# A nanobody against a Xanthomonadaceae RraB-domain protein

The starting design is a 113-residue nanobody that lies across a helix, a sheet and a loop of its target, a regulator of ribonuclease activity B domain-containing protein from Xanthomonadaceae. All the structures and binding outcomes here come from computation, and none has been measured.

Target: MNSLEDIRALFADLREQTDWNVDGPLTWGYYFTDTSRERLKPLADHLAANGYRFVELYATEDNKRYFLHMERIERLRPETLFNRNQQMEALAAEFGVETFDGIDVEGPPG

Starting nanobody: QVQLVESGGGLVQPGRSLRLSCAASGYLISFHPIAWYRQAPGKQRELVASIYASGYIDYADSVKGRFTISRDNGKNTVYLQMNSLKPEDTAVYYCNVKRDKYWGQGTQVTVSS

The predicted pose of the binder on its target:
Amino acid sequence: MNSLEDIRALFADLREQTDWNVDGPLTWGYYFTDTSRERLKPLADHLAANGYRFVELYATEDNKRYFLHMERIERLRPETLFNRNQQMEALAAEFGVETFDGIDVEGPPG
Amino acid sequence: QVQLVESGGGLVQPGRSLRLSCAASGYLISFHPIAWYRQAPGKQRELVASIYASGYIDYADSVKGRFTISRDNGKNTVYLQMNSLKPEDTAVYYCNVKRDKYWGQGTQVTVSS
């Protein structure tokens, strides 16, 4: 899990290296991984029902692991992203999903 | 704007090594799945290796044990170390972020005696 300090550094890096309004809405992505596609599907359905957009559920090249990519357009601050990551870890555990892999971020919606 | 610039390709003999680099700008690679793909003439583009935020790495079977993907977040750069090169590795190599969304221009790797 990324520390609050790491997340603050992420926001500083985004301000330095992009022309985005980092304090405004960005497209935040959330990744989960498990060896079982079937454990990931209920988590995907739950997130989709709760305002997240399904992007993809895909196998690794060797077909031994699956990744779930969900996203949501929202405004986050370092503290709220830190809390969101903790919520995602807890949600993975609730659904028996092995790992909340992490996040990504893309600029404001077009 | 997002730019991905591959470098390090060239012509080498079988059994030799090359190291490819992908330098990113306008985009942070530290939190994204990042991949190398390759495309040989007349063939479909294929995954070579991916690295995920957690450090999970996925290799194509054909390169396992010979190729190593890595990243340097401080330089916003991803690497592909290619050892024991074979003629079958001849292709244009592309780096990719955001699964099919952002691509570099490619760097040619040619393995020939």
């Amino acid at each position: 899990m990324n520390s609050l300090e790491d997340i603050r550094a992420l926001f500083a890096d985004l301000r330095e290296q992009t022309d985005w309004n980092v304090d405004g809405p960005l497209t935040w992505g959330y990744y989960f991984t498990d060896t079982s596609r079937e454990r990931l599907k209920p988590l995907a359905d739950h997130l989709a029902a709760n305002g997240y957009r399904f992007v993809e559920l895909y196998a690794t090249e060797d077909n031994k692991r699956y990744f779930l990519h969900m996203e949501r357009i929202e405004r986050l601050r370092p503290e709220t992203l830190f809390n969101r990551n903790q919520q995602m870890e807890a949600l993975a555990a609730e659904f028996g999903v092995e790992t909340f892999d992490g996040i990504d971020v893309e600029g404001p919606p077009g | 704007q997002v730019q991905l610039v591959e470098s390090g390709g060239g012509l080498v003999q079988p059994g030799r090594s090359l190291r490819l680099s992908c330098a990113a700008s306008g985009y942070l690679i530290s939190f994204h799945p990042i991949a190398w793909y390759r495309q040989a003439p007349g063939k479909q583009r294929e995954l070579v290796a991916s690295i995920y935020a957690s450090g999970y790495i996925d290799y194509a079977d054909s390169v396992k044990g010979r190729f190593t993907i890595s990243r340097d977040n401080g330089k916003n750069t991803v690497y592909l170390q290619m050892n024991s090169l074979k003629p079958e590795d001849t292709a244009v190599y592309y780096c990719n972020v955001k699964r099919d969304k952002y691509w570099g221009q490619g760097t040619q790797v040619t393995v020939s005696s």

Numbering runs sequentially along each chain, without an antibody scheme, and residues are the binder's unless identified as the target's. In CDR1, L28 and F31 lean on the helix around target L10, while H32 lies against target D104 and V105. CDR2 sets Y52 and Y56 on the sheet around target F67, with D58 beside the loop at target T60 and E61. CDR3 offers K98, R99 and K101 to acidic target residues. Each mutant is compared with the parent sequence, meaning the best design so far.

## The sheet and the adjoining loop

There is reason to expect that Y52->V makes binding much weaker. Y52 rests against target Y58 and F67, and with valine the complex cannot be modelled with confidence. A short, branched side chain probably cannot replace the broad face of a ring between these aromatics.

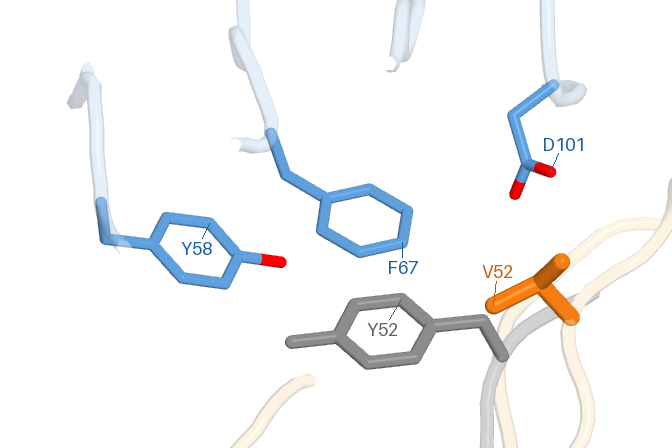
Y52->V beside target Y58, F67 and D101, with the old side chain gray, the new one orange and target residues blue, as in all the close-ups. These views use one predicted model apiece and draw its polar contacts as dashes; the text follows the consensus of the predictions, so the two can differ.

L28->G + Y56->T + R99->P is predicted to disfavor binding. Glycine gives up most of the leucine's contact with the helix, and threonine loses the tyrosine's hold on target T60, R65 and F67. Proline finds target Y31, Y58 and F67 but forfeits the salt bridge to target E56. The binder shifts, and no single mutation can be blamed.

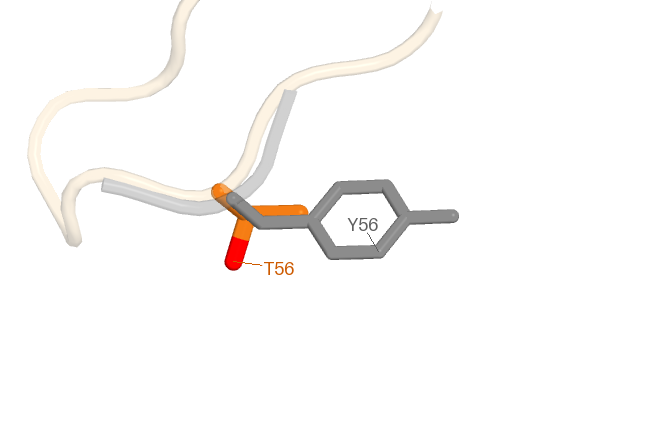
Y56->T, with the old binder laid onto the new pose and no target residue near enough to draw.

With S30->I + I34->A + D100->N, the modelled grip on the target loosens. None of the original residues has a steady contact. I30 now reaches target Q17, A34 stays out of contact and N100 grazes target T60. The pose moves, pulling Y56 and D58 off target T60. I34 normally faces a nanobody's core, so trimming it may disturb the loops.

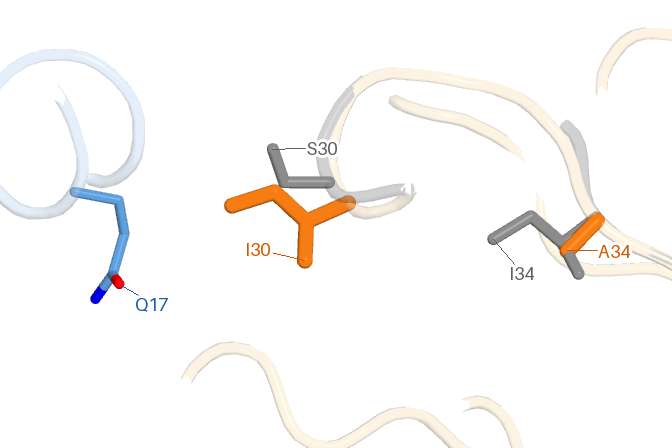
S30->I + I34->A near target Q17, with the old binder laid onto the new pose.

## CDR1 and the helix

With F31->W in place, the binder plausibly binds about as well as before. Tryptophan keeps the contacts with target L10 and I103 and adds target N2. There seems to be room for a larger ring in this pose, but little to gain from it.

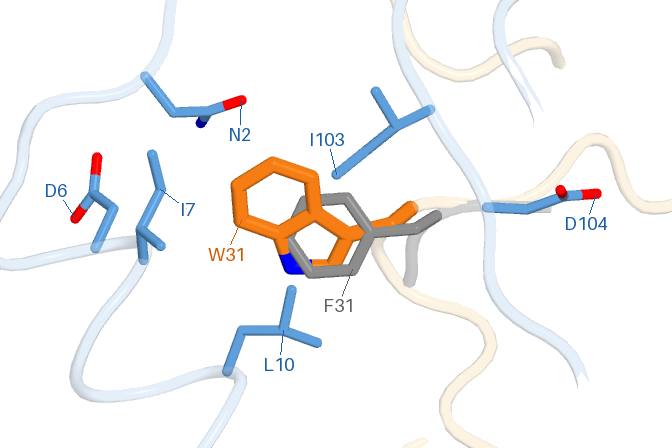
F31->W among target N2, D6, I7, L10, I103 and D104.

F31->L + H32->F + Y102->R is likely beneficial for binding, and this mutant becomes the parent sequence. L31 keeps target L10, gains target N2 and releases target I103. F32 retains the histidine's contacts and extends to target L10 and I103, a hydrophobic pair that should suit a nonpolar ring. R102 loses the tyrosine's hydrogen bond to target E106. As the pose shifts, K98 gives up its salt bridges and R99 gains one with target E71. F32 is an attractive explanation, though it is not isolated here.

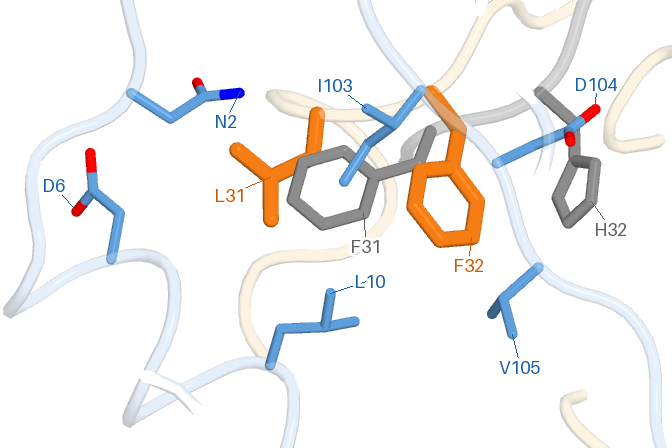
F31->L + H32->F with target N2, D6, L10, I103, D104 and V105.

The computed effect of Y27->P + A53->S is favorable, and both mutations are carried forward. Proline stays against target A9 but cannot donate the backbone hydrogen bond that Y27 makes to target D13; S25 bonds to that aspartate instead. S53 keeps the backbone hydrogen bond to target D101 and fits more closely against it. Proline may also steady CDR1, but either mutation could account for the gain.

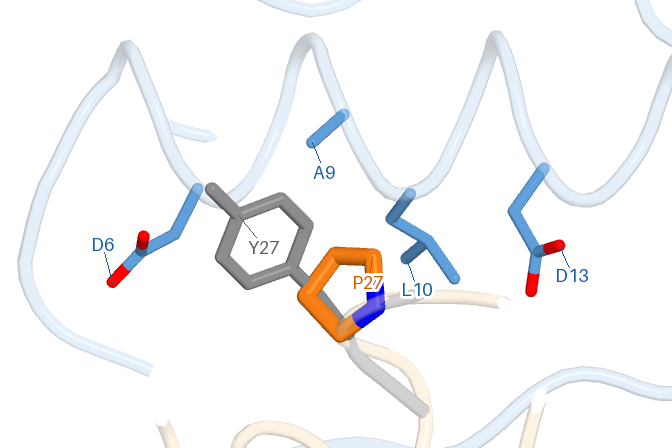
Y27->P beside target D6, A9, L10 and D13.

We can expect L31->W + Y52->W + D58->N to weaken binding greatly. No reliable pose emerges. The parent sequence has L31 on target L10, Y52 hydrogen-bonded to target Y58, and D58 bonded to the backbone of target E61. Asparagine would ease the repulsion from target D62, yet any such benefit is hidden. Tryptophan at 31 is tolerated in the starting design, which casts some suspicion on the other two mutations, although its surroundings have since changed.

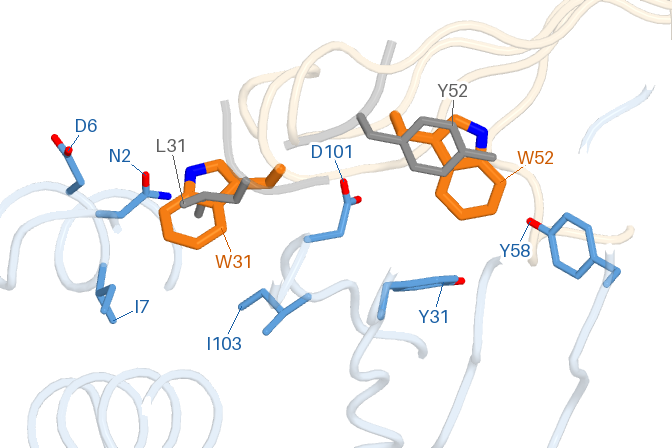
L31->W + Y52->W with target N2, D6, I7, Y31, Y58, D101 and I103.

S30->K favors binding in the model and joins the parent sequence. Serine has no steady partner, whereas lysine lies against target D6 and forms a salt bridge with it. P27 also gains target L10, L31 gains target D6, and K98 settles on target Y58. This mutation stands alone, so the credit is its own; the charge pair probably helps seat CDR1 on the helix.

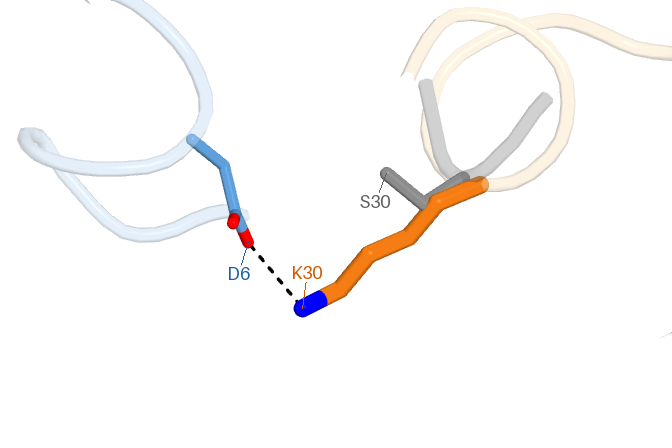
S30->K next to target D6.

The predicted grip of the P27->Y + L31->F + F32->H mutant loosens sharply. These reversions restore starting residues. Y27 and F31 touch more of the target than the residues they replace, but H32 lets go of target L10 and I103, despite bonding to the backbone of target V105. The hydrogen bonds from S25 to target D13 and from the S54 backbone to target D101 also go. Extra contact along the helix apparently does not compensate.

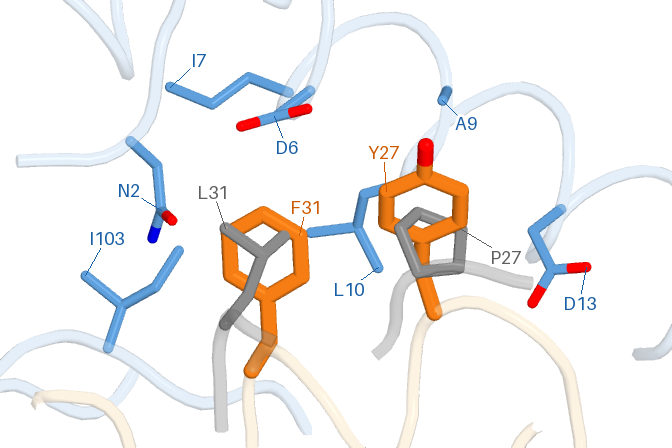
L31->F + P27->Y with target N2, D6, I7, A9, L10, D13 and I103.

## CDR2 and CDR3 across the sheet

With P27->S + Y56->K + R99->K, the binder plausibly binds far worse. By this stage R99 lies on target H69 and forms salt bridges with target E71, D104 and E106. The mutant alters that site, the proline on the helix and the tyrosine on target T60, R65 and F67 all at once. Its pose is too uncertain to show which matters most.

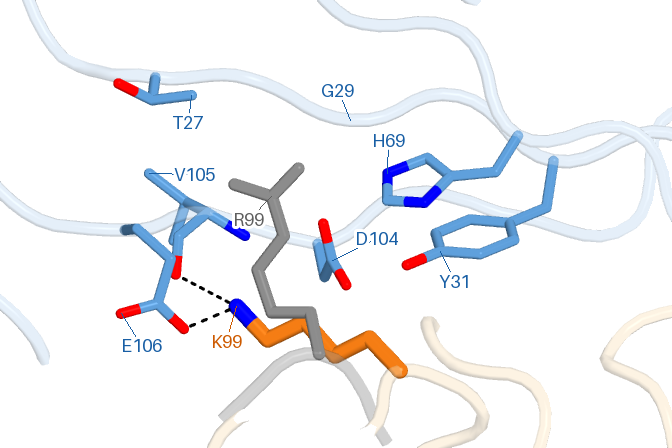
R99->K with target T27, G29, Y31, H69, D104, V105 and E106.

Y52->F + Y56->L is likely to be very detrimental to binding. F52 remains against target F67 and D101 but lacks the hydroxyl that bonds to target Y58. L56 keeps target R65 and finds target T33, while losing target T60 and F67. L47 and D58 also slip off target E61. Hydrophobic side chains alone seem insufficient here, though the cost of the missing hydroxyl cannot be separated from that of the missing ring.

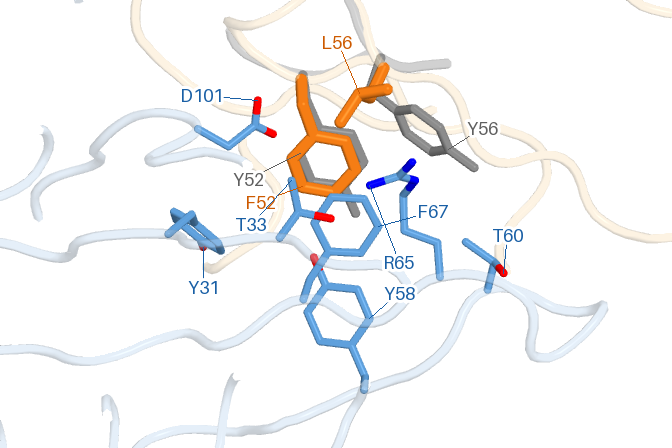
Y56->L + Y52->F with target Y31, T33, Y58, T60, R65, F67 and D101.

The modelled effect of K30->V + Y59->S + R99->G is strongly detrimental. Valine loses the salt bridge to target D6, and glycine abandons the arginine's acidic partners, merely brushing target E106. Position 59 only skims target E61 either way. Removing positive charge from both sites is the likeliest cause.

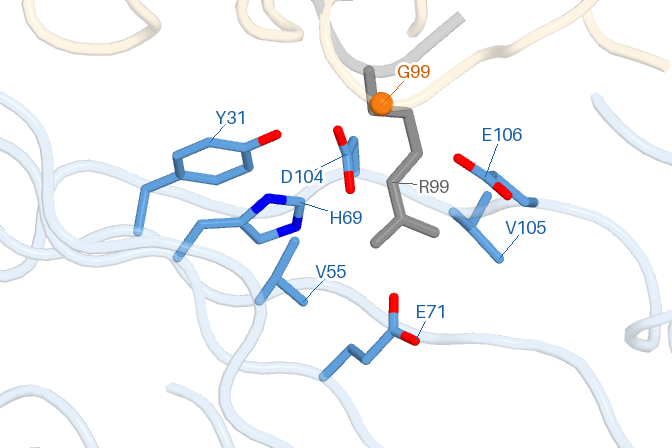
R99->G with target Y31, V55, H69, E71, D104, V105 and E106.

There is reason to expect weaker binding from K98->R + R99->T. R98 rests on target Y58 just as lysine does. T99 keeps target H69 and hydrogen-bonds to target D104, but the salt bridges are gone. Moving the arginine one position along does not appear to replace them.

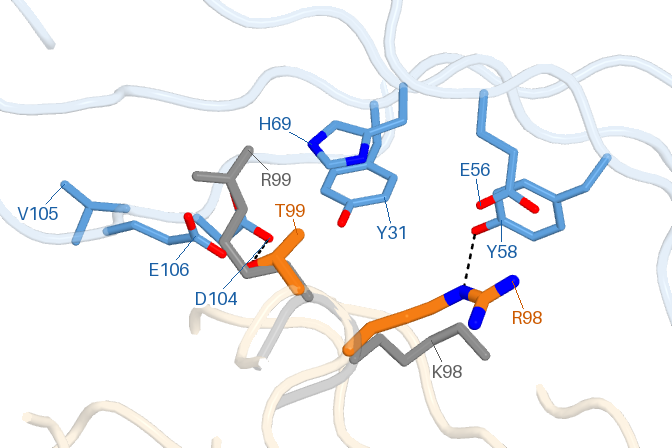
R99->T + K98->R with target Y31, E56, Y58, H69, D104, V105 and E106.

Y52->A is predicted to disfavor binding heavily. Alanine touches target D101 but loses both target Y58 and F67. The binder shifts, S53 makes new backbone contacts with target D101, and S25 and P27 come away from the helix. Together with the valine mutant, this suggests that Y52 helps position the whole binder.

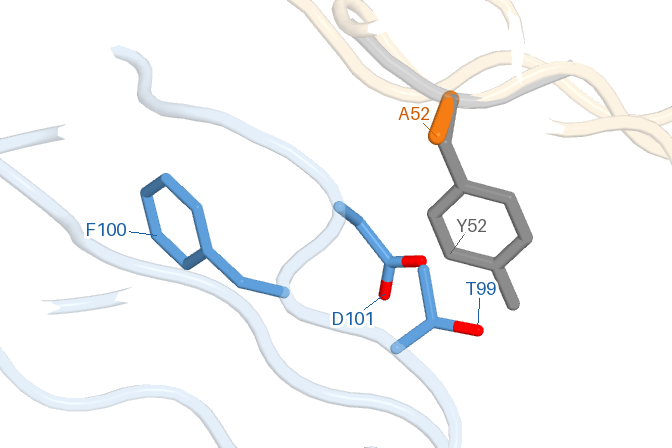
Y52->A near target T99, F100 and D101, with the old binder laid onto the new pose.

For K30->R + S53->N, the computed grip loosens. Arginine preserves the salt bridge to target D6 but not the lysine's close packing. Asparagine keeps the backbone hydrogen bond to target D101 and adds further contact with it. These contacts do not readily explain the decline.

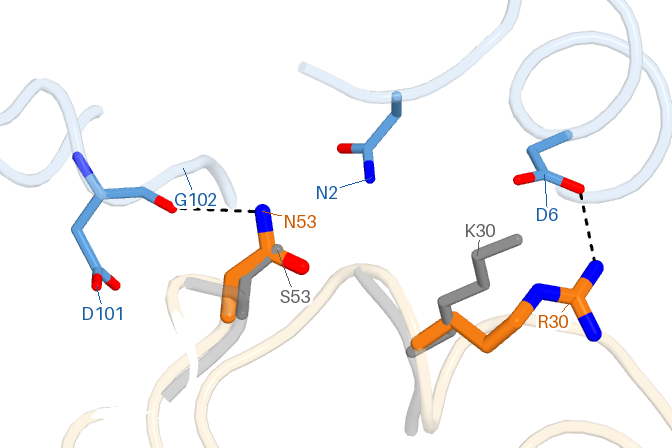
S53->N + K30->R with target N2, D6, D101 and G102.

With F32->L + R99->K, the binder plausibly binds much less well. Leucine holds target I103 and D104 but no longer reaches target L10 or V105. Lysine touches target H69 and makes none of the arginine's salt bridges. The charge is unchanged, so arginine's broad guanidinium group may be what lets it engage several carboxylates, although the lost ring could matter as much.

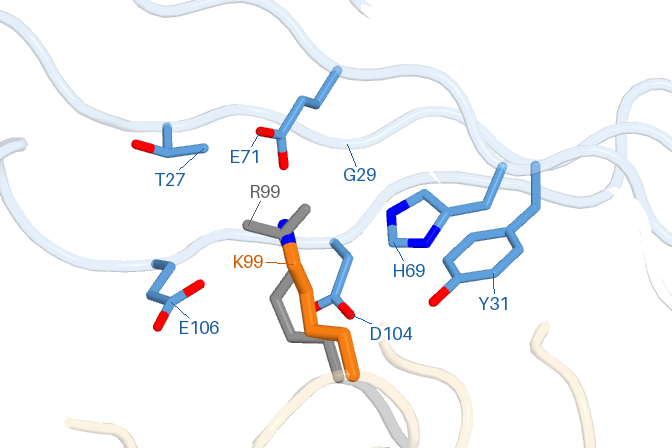
R99->K with target T27, G29, Y31, H69, E71, D104 and E106.

## The helix and the rim of the interface

G26->T + L28->Y is likely to harm binding severely. Both original residues only brush the helix. T26 now hydrogen-bonds to target D13 and Y28 lies against target L10, but S25 loses target D13, P27 loses target L10 and L31 loses target D6. The larger side chains seem to displace existing contacts, and the loop may need the backbone freedom of glycine.

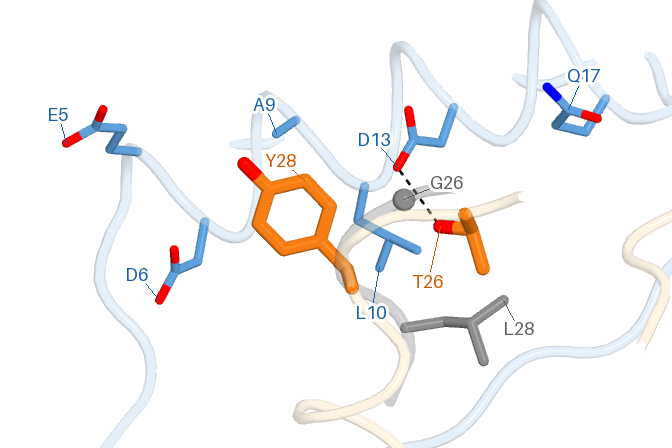
L28->Y + G26->T along target E5, D6, A9, L10, D13 and Q17.

The predicted effect of F32->M + P33->L + Y59->H is highly unfavorable. Methionine keeps target D104 and V105 but leaves target L10 and I103. L33 touches target Y31 as proline does, and H59 remains peripheral. S25 and P27 lose their hold on the helix. As with histidine and leucine at 32, contact with target L10 is missing, though removing P33 may also reshape the loop.

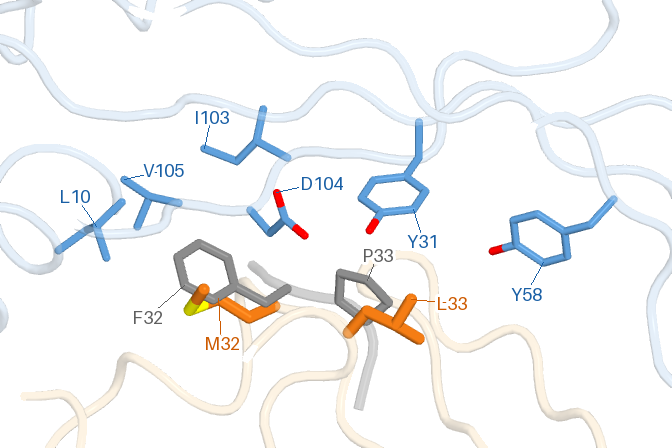
F32->M + P33->L with target L10, Y31, Y58, I103, D104 and V105.

Y59->E is expected to make binding neither stronger nor weaker, and the parent sequence is retained. Both side chains just graze target E61. Even a like charge is tolerated here, which suggests that position 59 contributes little to the earlier losses involving it.

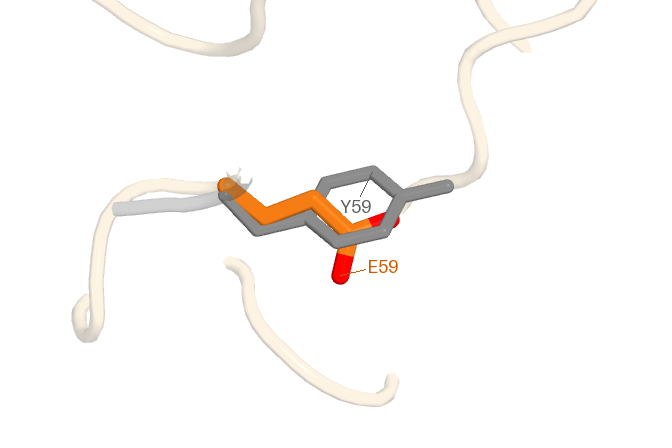
Y59->E, with no target residue near enough to draw.

## The interface as a whole

The best design carries Y27->P + S30->K + F31->L + H32->F + A53->S + Y102->R. It is predicted to bind far better than the starting design, and its interface is modelled with confidence.

Final nanobody: QVQLVESGGGLVQPGRSLRLSCAASGPLIKLFPIAWYRQAPGKQRELVASIYSSGYIDYADSVKGRFTISRDNGKNTVYLQMNSLKPEDTAVYYCNVKRDKRWGQGTQVTVSS

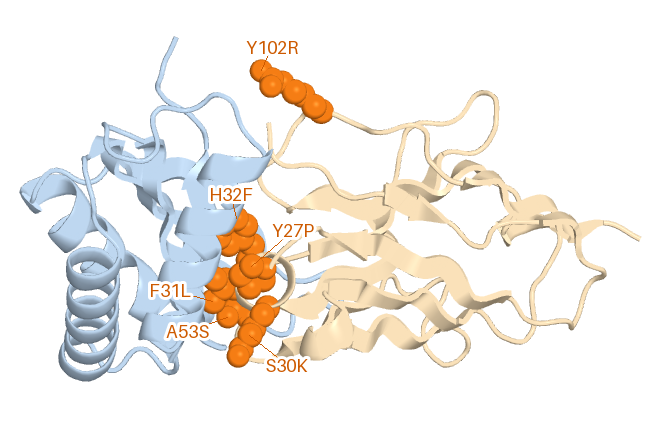
The whole final complex, with the target pale blue, the binder pale orange and side chains that differ from the start as orange spheres.

On the helix, the predictions favor a compact CDR1: proline at 27 against target A9 and L10, leucine at 31, and S25 bonded to target D13. They favor lysine at 30 to pair with target D6, and phenylalanine at 32 to span target L10 and the strand from target I103 to V105.

On the sheet, they favor tyrosine at 52 against target Y58 and F67, tyrosine at 56 toward target T60 and R65, and small serines at 53 and 54 beside target D101. The acidic cluster of target E71, D104 and E106 appears best served by arginine at 99. Support is most direct for K30 and Y52, since the other preferences rest on combined mutations or on contacts alone.

The changes to avoid, by these predictions, are shrinking Y52, replacing F32 or R99 even with similar residues, and adding bulk at 26 and 28 together. Position 59 looks permissive. A new contact seems to be worth little if it unseats CDR1 from the helix or CDR2 from the sheet and loop.